Reshaping a nanobody against 2-C-methyl-D-erythritol 2,4-cyclodiphosphate synthase

The target, bacterial 2-C-methyl-D-erythritol 2,4-cyclodiphosphate synthase: MGNSTRIGQGIDVHPLVEGRPLIVGGVGIPYDRGLEGDTDGDVLTHALMDAILGALALGDLGTYFKSDDPRVQGASSLTLLQQVVVMMKHHGYQLVSADMTIVAQKPKMAPYILAMRENLSRVCECDLDRMSVKATTTDHLGALGREEGIMALCVVLLGI

The starting nanobody: QVKLEESGGGLVQAGGSLRLSCAASGRTSSIYYTGWFRQTPGKERELVAAIIFSNGDTHYADSVKGRFTISRDNAKSTVYLQMNSLKPEDTAVYYCAAFLDGDPYYYWGPGTQVTVSS

The predicted pose of the binder on its target:
Amino acid sequence: MGNSTRIGQGIDVHPLVEGRPLIVGGVGIPYDRGLEGDTDGDVLTHALMDAILGALALGDLGTYFKSDDPRVQGASSLTLLQQVVVMMKHHGYQLVSADMTIVAQKPKMAPYILAMRENLSRVCECDLDRMSVKATTTDHLGALGREEGIMALCVVLLGI
Amino acid sequence: QVKLEESGGGLVQAGGSLRLSCAASGRTSSIYYTGWFRQTPGKERELVAAIIFSNGDTHYADSVKGRFTISRDNAKSTVYLQMNSLKPEDTAVYYCAAFLDGDPYYYWGPGTQVTVSS
Repeated sequence: MGNSTRIGQGIDVHPLVEGRPLIVGGVGIPYDRGLEGDTDGDVLTHALMDAILGALALGDLGTYFKSDDPRVQGASSLTLLQQVVVMMKHHGYQLVSADMTIVAQKPKMAPYILAMRENLSRVCECDLDRMSVKATTTDHLGALGREEGIMALCVVLLGI
Repeated sequence: QVKLEESGGGLVQAGGSLRLSCAASGRTSSIYYTGWFRQTPGKERELVAAIIFSNGDTHYADSVKGRFTISRDNAKSTVYLQMNSLKPEDTAVYYCAAFLDGDPYYYWGPGTQVTVSS
């Protein structure tokens, strides 16, 4: 194995707005509002991308996916994740494990978690049991508890 | 692209029923779910009901549960909203919206007015 393991983390937050579909972990979730962003606003996929880039000391999403890039405007975040996975493999690494948390007051995430894990593990080319997704609320505290947005956190372990 | 067209709106007395239709054309095989939204002046659009095409799961707003039923005719690419026991509070413009795999935007119909008189 050597000493070639790396840890990374990502945190992302997007506001909830009317008129957009809610997309989390590549899953469309019927809801009154969706997440705003230059892309599809997929806060969970973004946190995973930042975690991978961070583990490689390659910076963050904003370094590689500029808001004025036509390839970013309206893009599926799973497509952008595929590009980050290519970068990871180019550096000689693979995803060993990811552990993620969605922080949202509503909607309930539980019915969609398996599909999120399936989407993310498929794109990352890892086994399903390496891709953990959990959800929690803030018990109505703060901006997330007032349903102003959704946050996602991700920690990854990369290896050779 | 997908084009959506609603029909079936109109004026109805409280306690009555209406059936809304949302006909889809174009890339209808890419639709992941179709939803019905409603909007009154000065308020945000509210999701009323949705049906997920892959498994038939349905979702309803609390305010319409037990009164409204969403259904789909797969052969015609048409989604229906059966609205029973209508109340004056159900008065709104009703829009259908389609969410397509890989596309982060809704495709919207032009809307149909539903007016429930007391």

The site consisted mostly of target loops, around Glu18 to Ile23, Gly28 to Arg33, Asp40 and Gly74 to Ser76, with Tyr112 on a helix. The nanobody met it with all three CDRs and part of its framework. Residues are numbered sequentially along each chain, without an antibody scheme.

All structures and binding outcomes here were computed, and none was checked by experiment. Each mutant was made from and compared with the reference, the best design up to that point. Replacements were always in the nanobody.

Mutant 1. His59 to Tyr changed a CDR2 residue that rested against the target's Pro30. Predicted binding was far weaker, and no reliable pose emerged. The longer phenol side chain may not have fitted where the imidazole did.

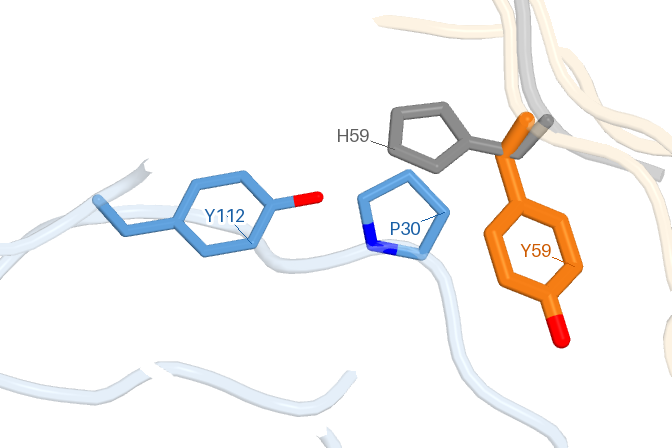
His59 to Tyr near target Pro30 and Tyr112, with the old side chain gray, the new one orange and target residues blue. Each close-up shows one of several predicted models, with close polar atoms joined by dashes; the text counts only contacts that most of the models share.

Mutant 2. Tyr32 to Ser altered a CDR1 residue that only grazed the target's Gly28. The predicted effect was strongly negative, leaving the complex uncertain. So faint a contact hardly explained this, though the ring may have supported the loop's shape.

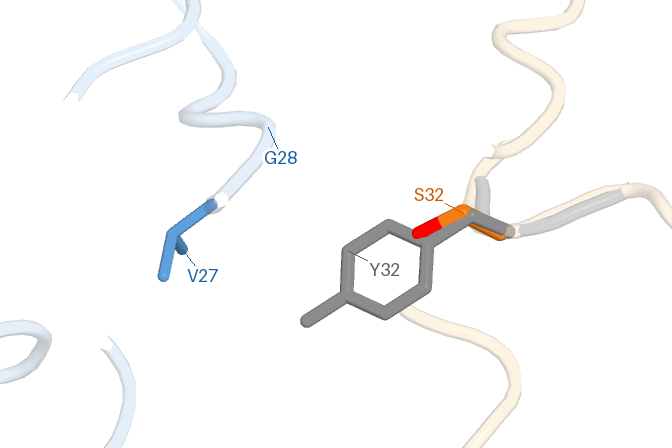
Tyr32 to Ser near target Val27 and Gly28.

Mutant 3. Pro104 to Ser and Tyr106 to Ile came together in CDR3. The proline had touched target Asp40 and Gly74, and the tyrosine Gly19, Arg20 and Pro21. The pair came out far behind in the prediction, with no dependable placement. Either replacement could have been responsible.

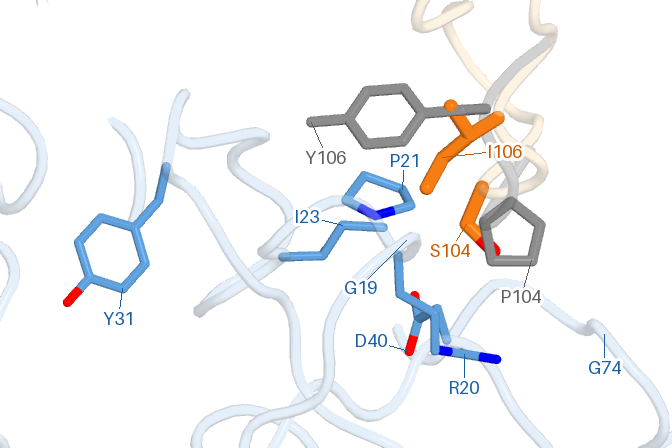
Pro104 to Ser and Tyr106 to Ile, laid onto the earlier pose, near target Gly19 to Pro21, Asp40 and Gly74.

Mutant 4. Pro104 to Thr changed the same contact with target Asp40 and Gly74. It was predicted to be advantageous and became the reference. Threonine kept both contacts and added a hydrogen bond to the Gly74 backbone, which proline, lacking a donor, could not offer. That bond probably helped. Elsewhere, nanobody Tyr32 settled against Gly28, while Tyr105 left Gly74.

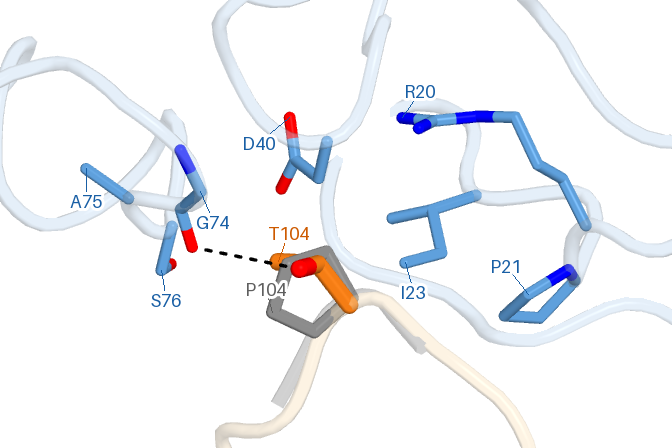
Pro104 to Thr near target Asp40 and Gly74 to Ser76.

Mutant 5. Tyr33 to Glu replaced a CDR1 ring lying across target Gly28, Ile29 and Pro30. This was predicted to be severely damaging, and the nanobody could not be placed with confidence. A carboxylate was probably a poor substitute for a ring on this largely nonpolar stretch.

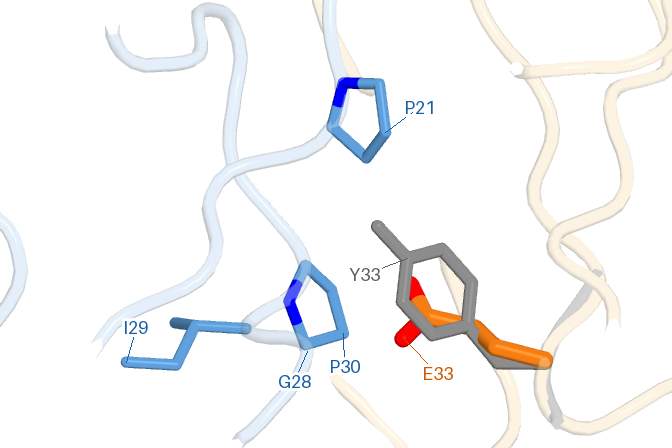
Tyr33 to Glu, laid onto the earlier pose, near target Gly28 to Pro30.

Mutant 6. Tyr32 to His changed the residue now resting on target Gly28. Predicted binding was stronger, and the mutant became the reference. Histidine preserved the contact and hydrogen-bonded to the Gly28 backbone. Glycine leaves its backbone exposed, and a compact ring with polar nitrogens seemed well placed to use it.

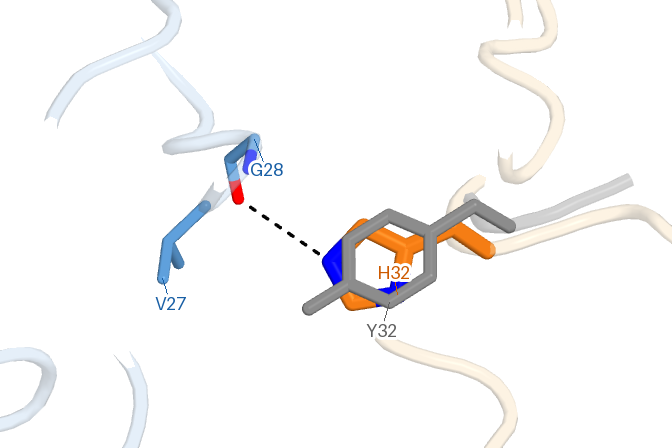
Tyr32 to His beside target Val27 and Gly28.

Mutant 7. Tyr33 to Phe was combined with Thr104 to Pro. The tyrosine had covered target Gly28 to Pro30, while the threonine had touched Asp40 and bonded to Gly74. The predicted effect was strongly negative. Phe33 kept the tyrosine's contacts, but Pro104 lost the hydrogen bond, and framework Phe37 parted from target Asp32. The missing bond was the likelier cause.

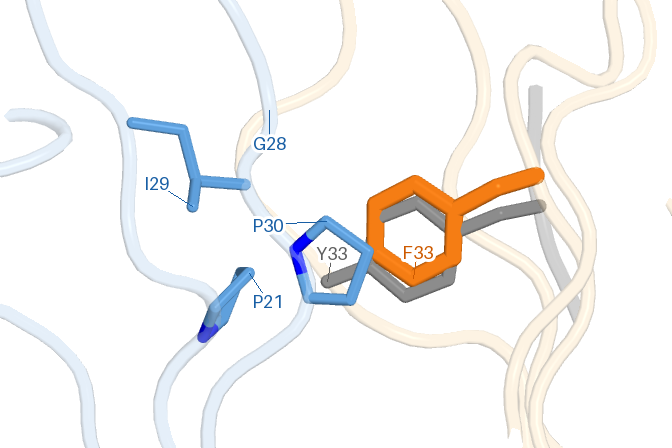
Tyr33 to Phe near target Pro21 and Gly28 to Pro30.

Mutant 8. Tyr33 to Phe, alone this time, removed the hydroxyl from the ring over target Gly28 to Pro30. It was predicted to be tolerated, with essentially no change, and the reference kept tyrosine. The same contacts remained, suggesting that the ring mattered more than its hydroxyl and that Pro104 had caused the previous loss.

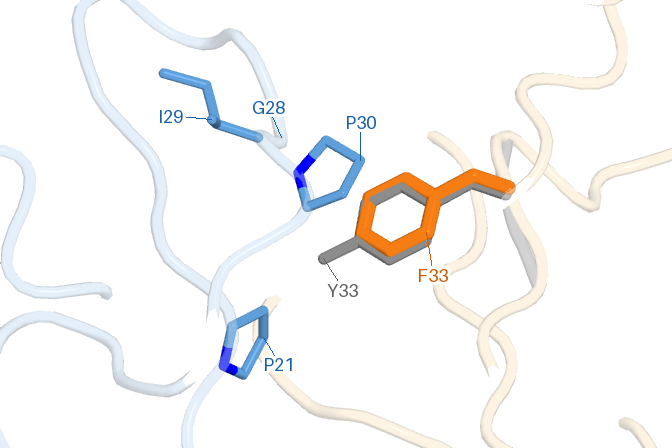
Tyr33 to Phe alone, near target Gly28 to Pro30.

Mutant 9. His32 to Leu and Tyr106 to Phe changed the residues bonded to target Gly28 and lying against Arg20 and Pro21, respectively. Predicted binding was much weaker, with no trustworthy pose. Both replacements removed polar groups, and leucine's side chain could not hydrogen-bond to Gly28, but their effects could not be separated.

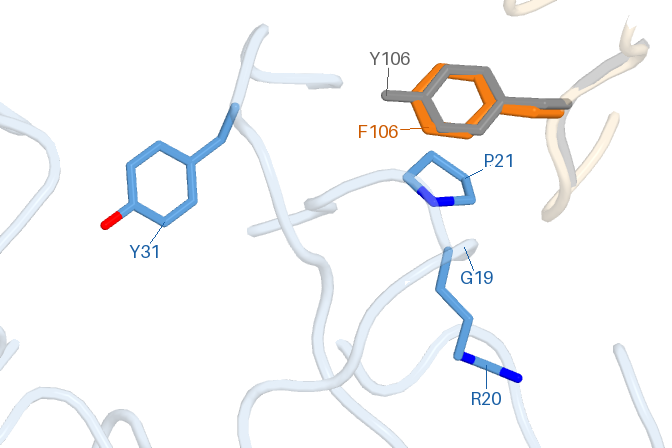
Tyr106 to Phe near target Gly19 to Pro21 and Tyr31.

Mutant 10. Thr104 to Gly removed the side chain from the residue that touched target Asp40 and bonded to Gly74. It came out behind in the prediction. Glycine merely brushed the site, the bond disappeared, and nanobody His32 and Leu47 lost their Gly28 bond and Asp32 packing, respectively. Threonine had apparently helped seat the wider interface.

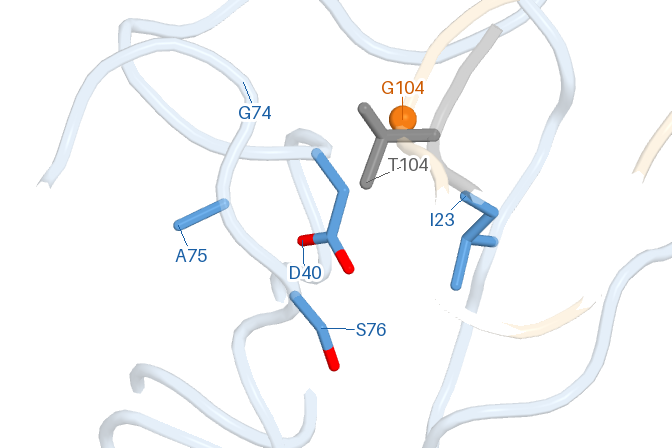
Thr104 to Gly near target Ile23, Asp40 and Gly74 to Ser76.

Mutant 11. Tyr33 to Lys put a flexible, positive side chain in place of the ring on target Gly28 to Pro30. It was predicted to be highly damaging and gave no credible pose. With both charges disfavored and phenylalanine tolerated, this patch appeared to prefer a flat, uncharged partner.

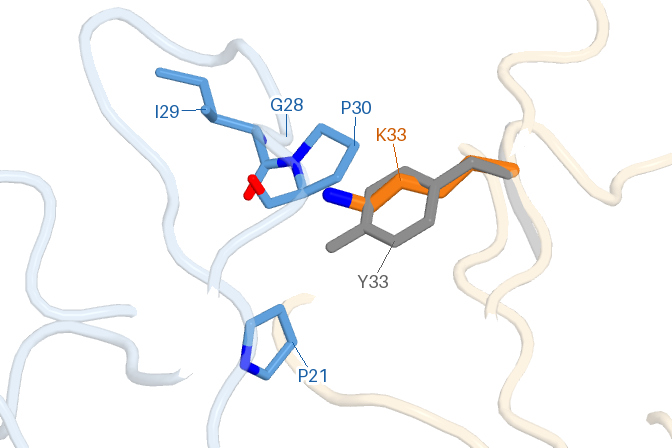
Tyr33 to Lys, laid onto the earlier pose, near target Gly28 to Pro30.

Mutant 12. Tyr106 to Met exchanged the ring against target Arg20 and Pro21 for a flexible chain. The predicted effect was negative. Methionine held only Pro21, and although nanobody Thr104 reached Ser76, Phe37 and His59 lost Asp32 and Pro30, respectively. Tyrosine's broad face probably spanned arginine and proline better.

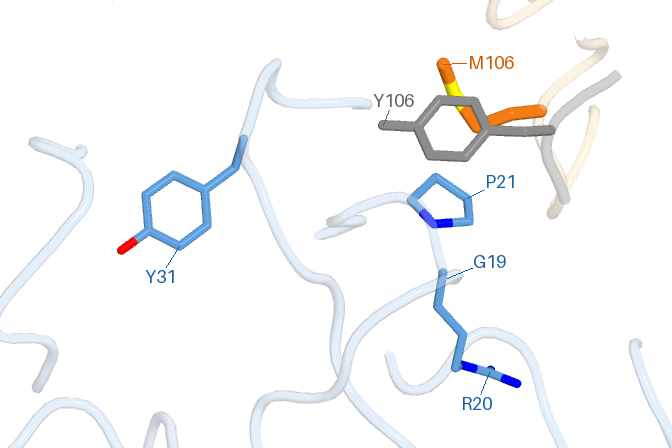
Tyr106 to Met near target Gly19 to Pro21 and Tyr31.

Mutant 13. Phe99 to Leu and Asp103 to Glu were paired in CDR3. The phenylalanine had touched target Pro21, Ile23 and Gly28, while the aspartate only skimmed Ile23. The mutant came out ahead in the prediction and became the reference. Leu99 retained just Pro21, Glu103 remained peripheral, and Thr104 gained target Ser76. These contacts did not clearly explain the gain, and neither replacement could be credited alone.

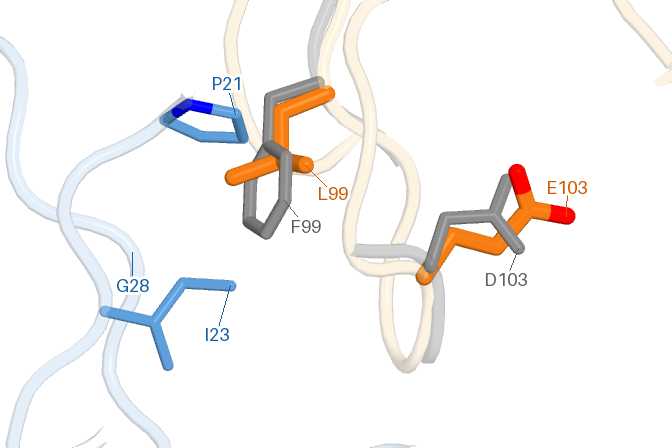
Phe99 to Leu and Asp103 to Glu near target Pro21, Ile23 and Gly28.

Mutant 14. Tyr33 to Trp accompanied Thr104 to Leu. The tyrosine had lain on target Gly28 to Pro30, and the threonine on Ile23, Asp40 and Ser76, bonded to Gly74. Predicted binding was far weaker, and the pose was unresolved. Extra bulk at either position, or loss of threonine's hydroxyl, could have been the cause.

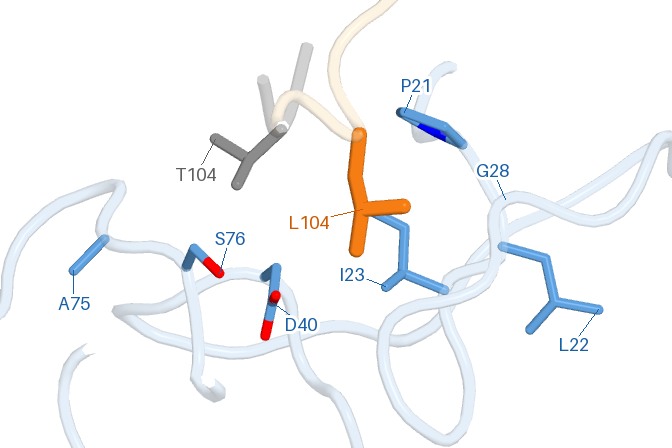
Thr104 to Leu, laid onto the earlier pose, near target Ile23, Asp40 and Ser76.

Mutant 15. Tyr33 to Val and Tyr106 to Trp changed the rings on target Gly28 to Pro30 and on Arg20 and Pro21. Together they were predicted to be very damaging, with no convincing complex. Valine may have covered too little, or tryptophan demanded too much room.

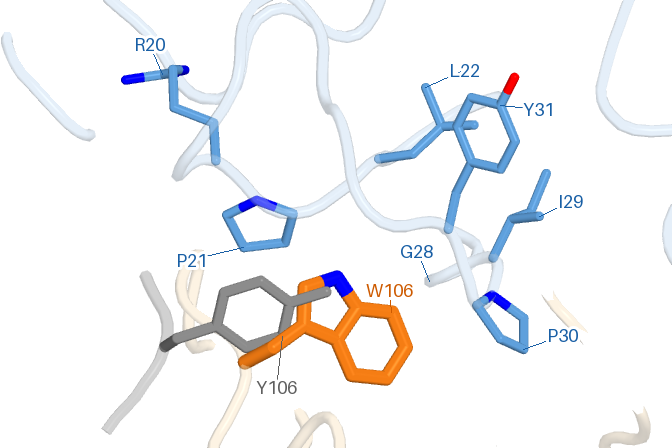
Tyr106 to Trp near target Arg20, Pro21 and Tyr31.

The best design was mutant 13, carrying Tyr32 to His, Phe99 to Leu, Asp103 to Glu and Pro104 to Thr. It came out far ahead of the start in the prediction, with a confidently modelled interface.

Its sequence: QVKLEESGGGLVQAGGSLRLSCAASGRTSSIHYTGWFRQTPGKERELVAAIIFSNGDTHYADSVKGRFTISRDNAKSTVYLQMNSLKPEDTAVYYCAALLDGETYYYWGPGTQVTVSS

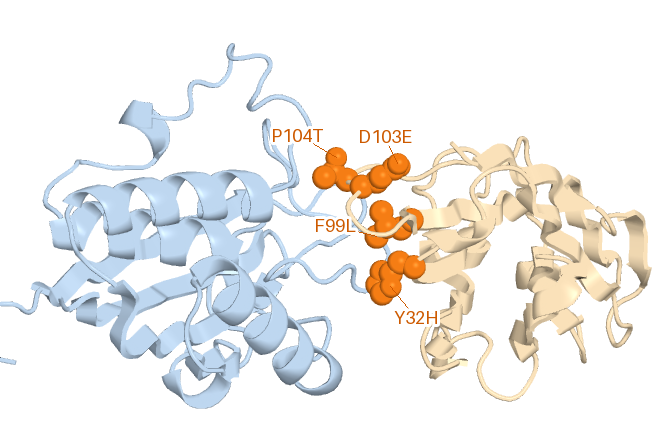
The final complex, with the target pale blue, the nanobody pale orange and side chains differing from the start as orange spheres.

Overall, the predictions favored polar side chains beside the target's exposed glycine backbones: histidine at nanobody position 32 for Gly28, and threonine at 104 for Gly74. They also favored tyrosine or phenylalanine at 33 over target Gly28 to Pro30, and tyrosine at 106 against Arg20 and Pro21. Leu99 and Glu103 were supported only as a pair.

His59 was worth keeping, as it touched target Pro30 and bonded to Tyr112 in the final model. Nanobody Ala50 and Ile52 also met Pro30, and framework Phe37 and Leu47 met Asp32, though these four were never varied. The predictions argued against charge at 33, serine at 32, tyrosine at 59, proline or glycine at 104, and methionine at 106.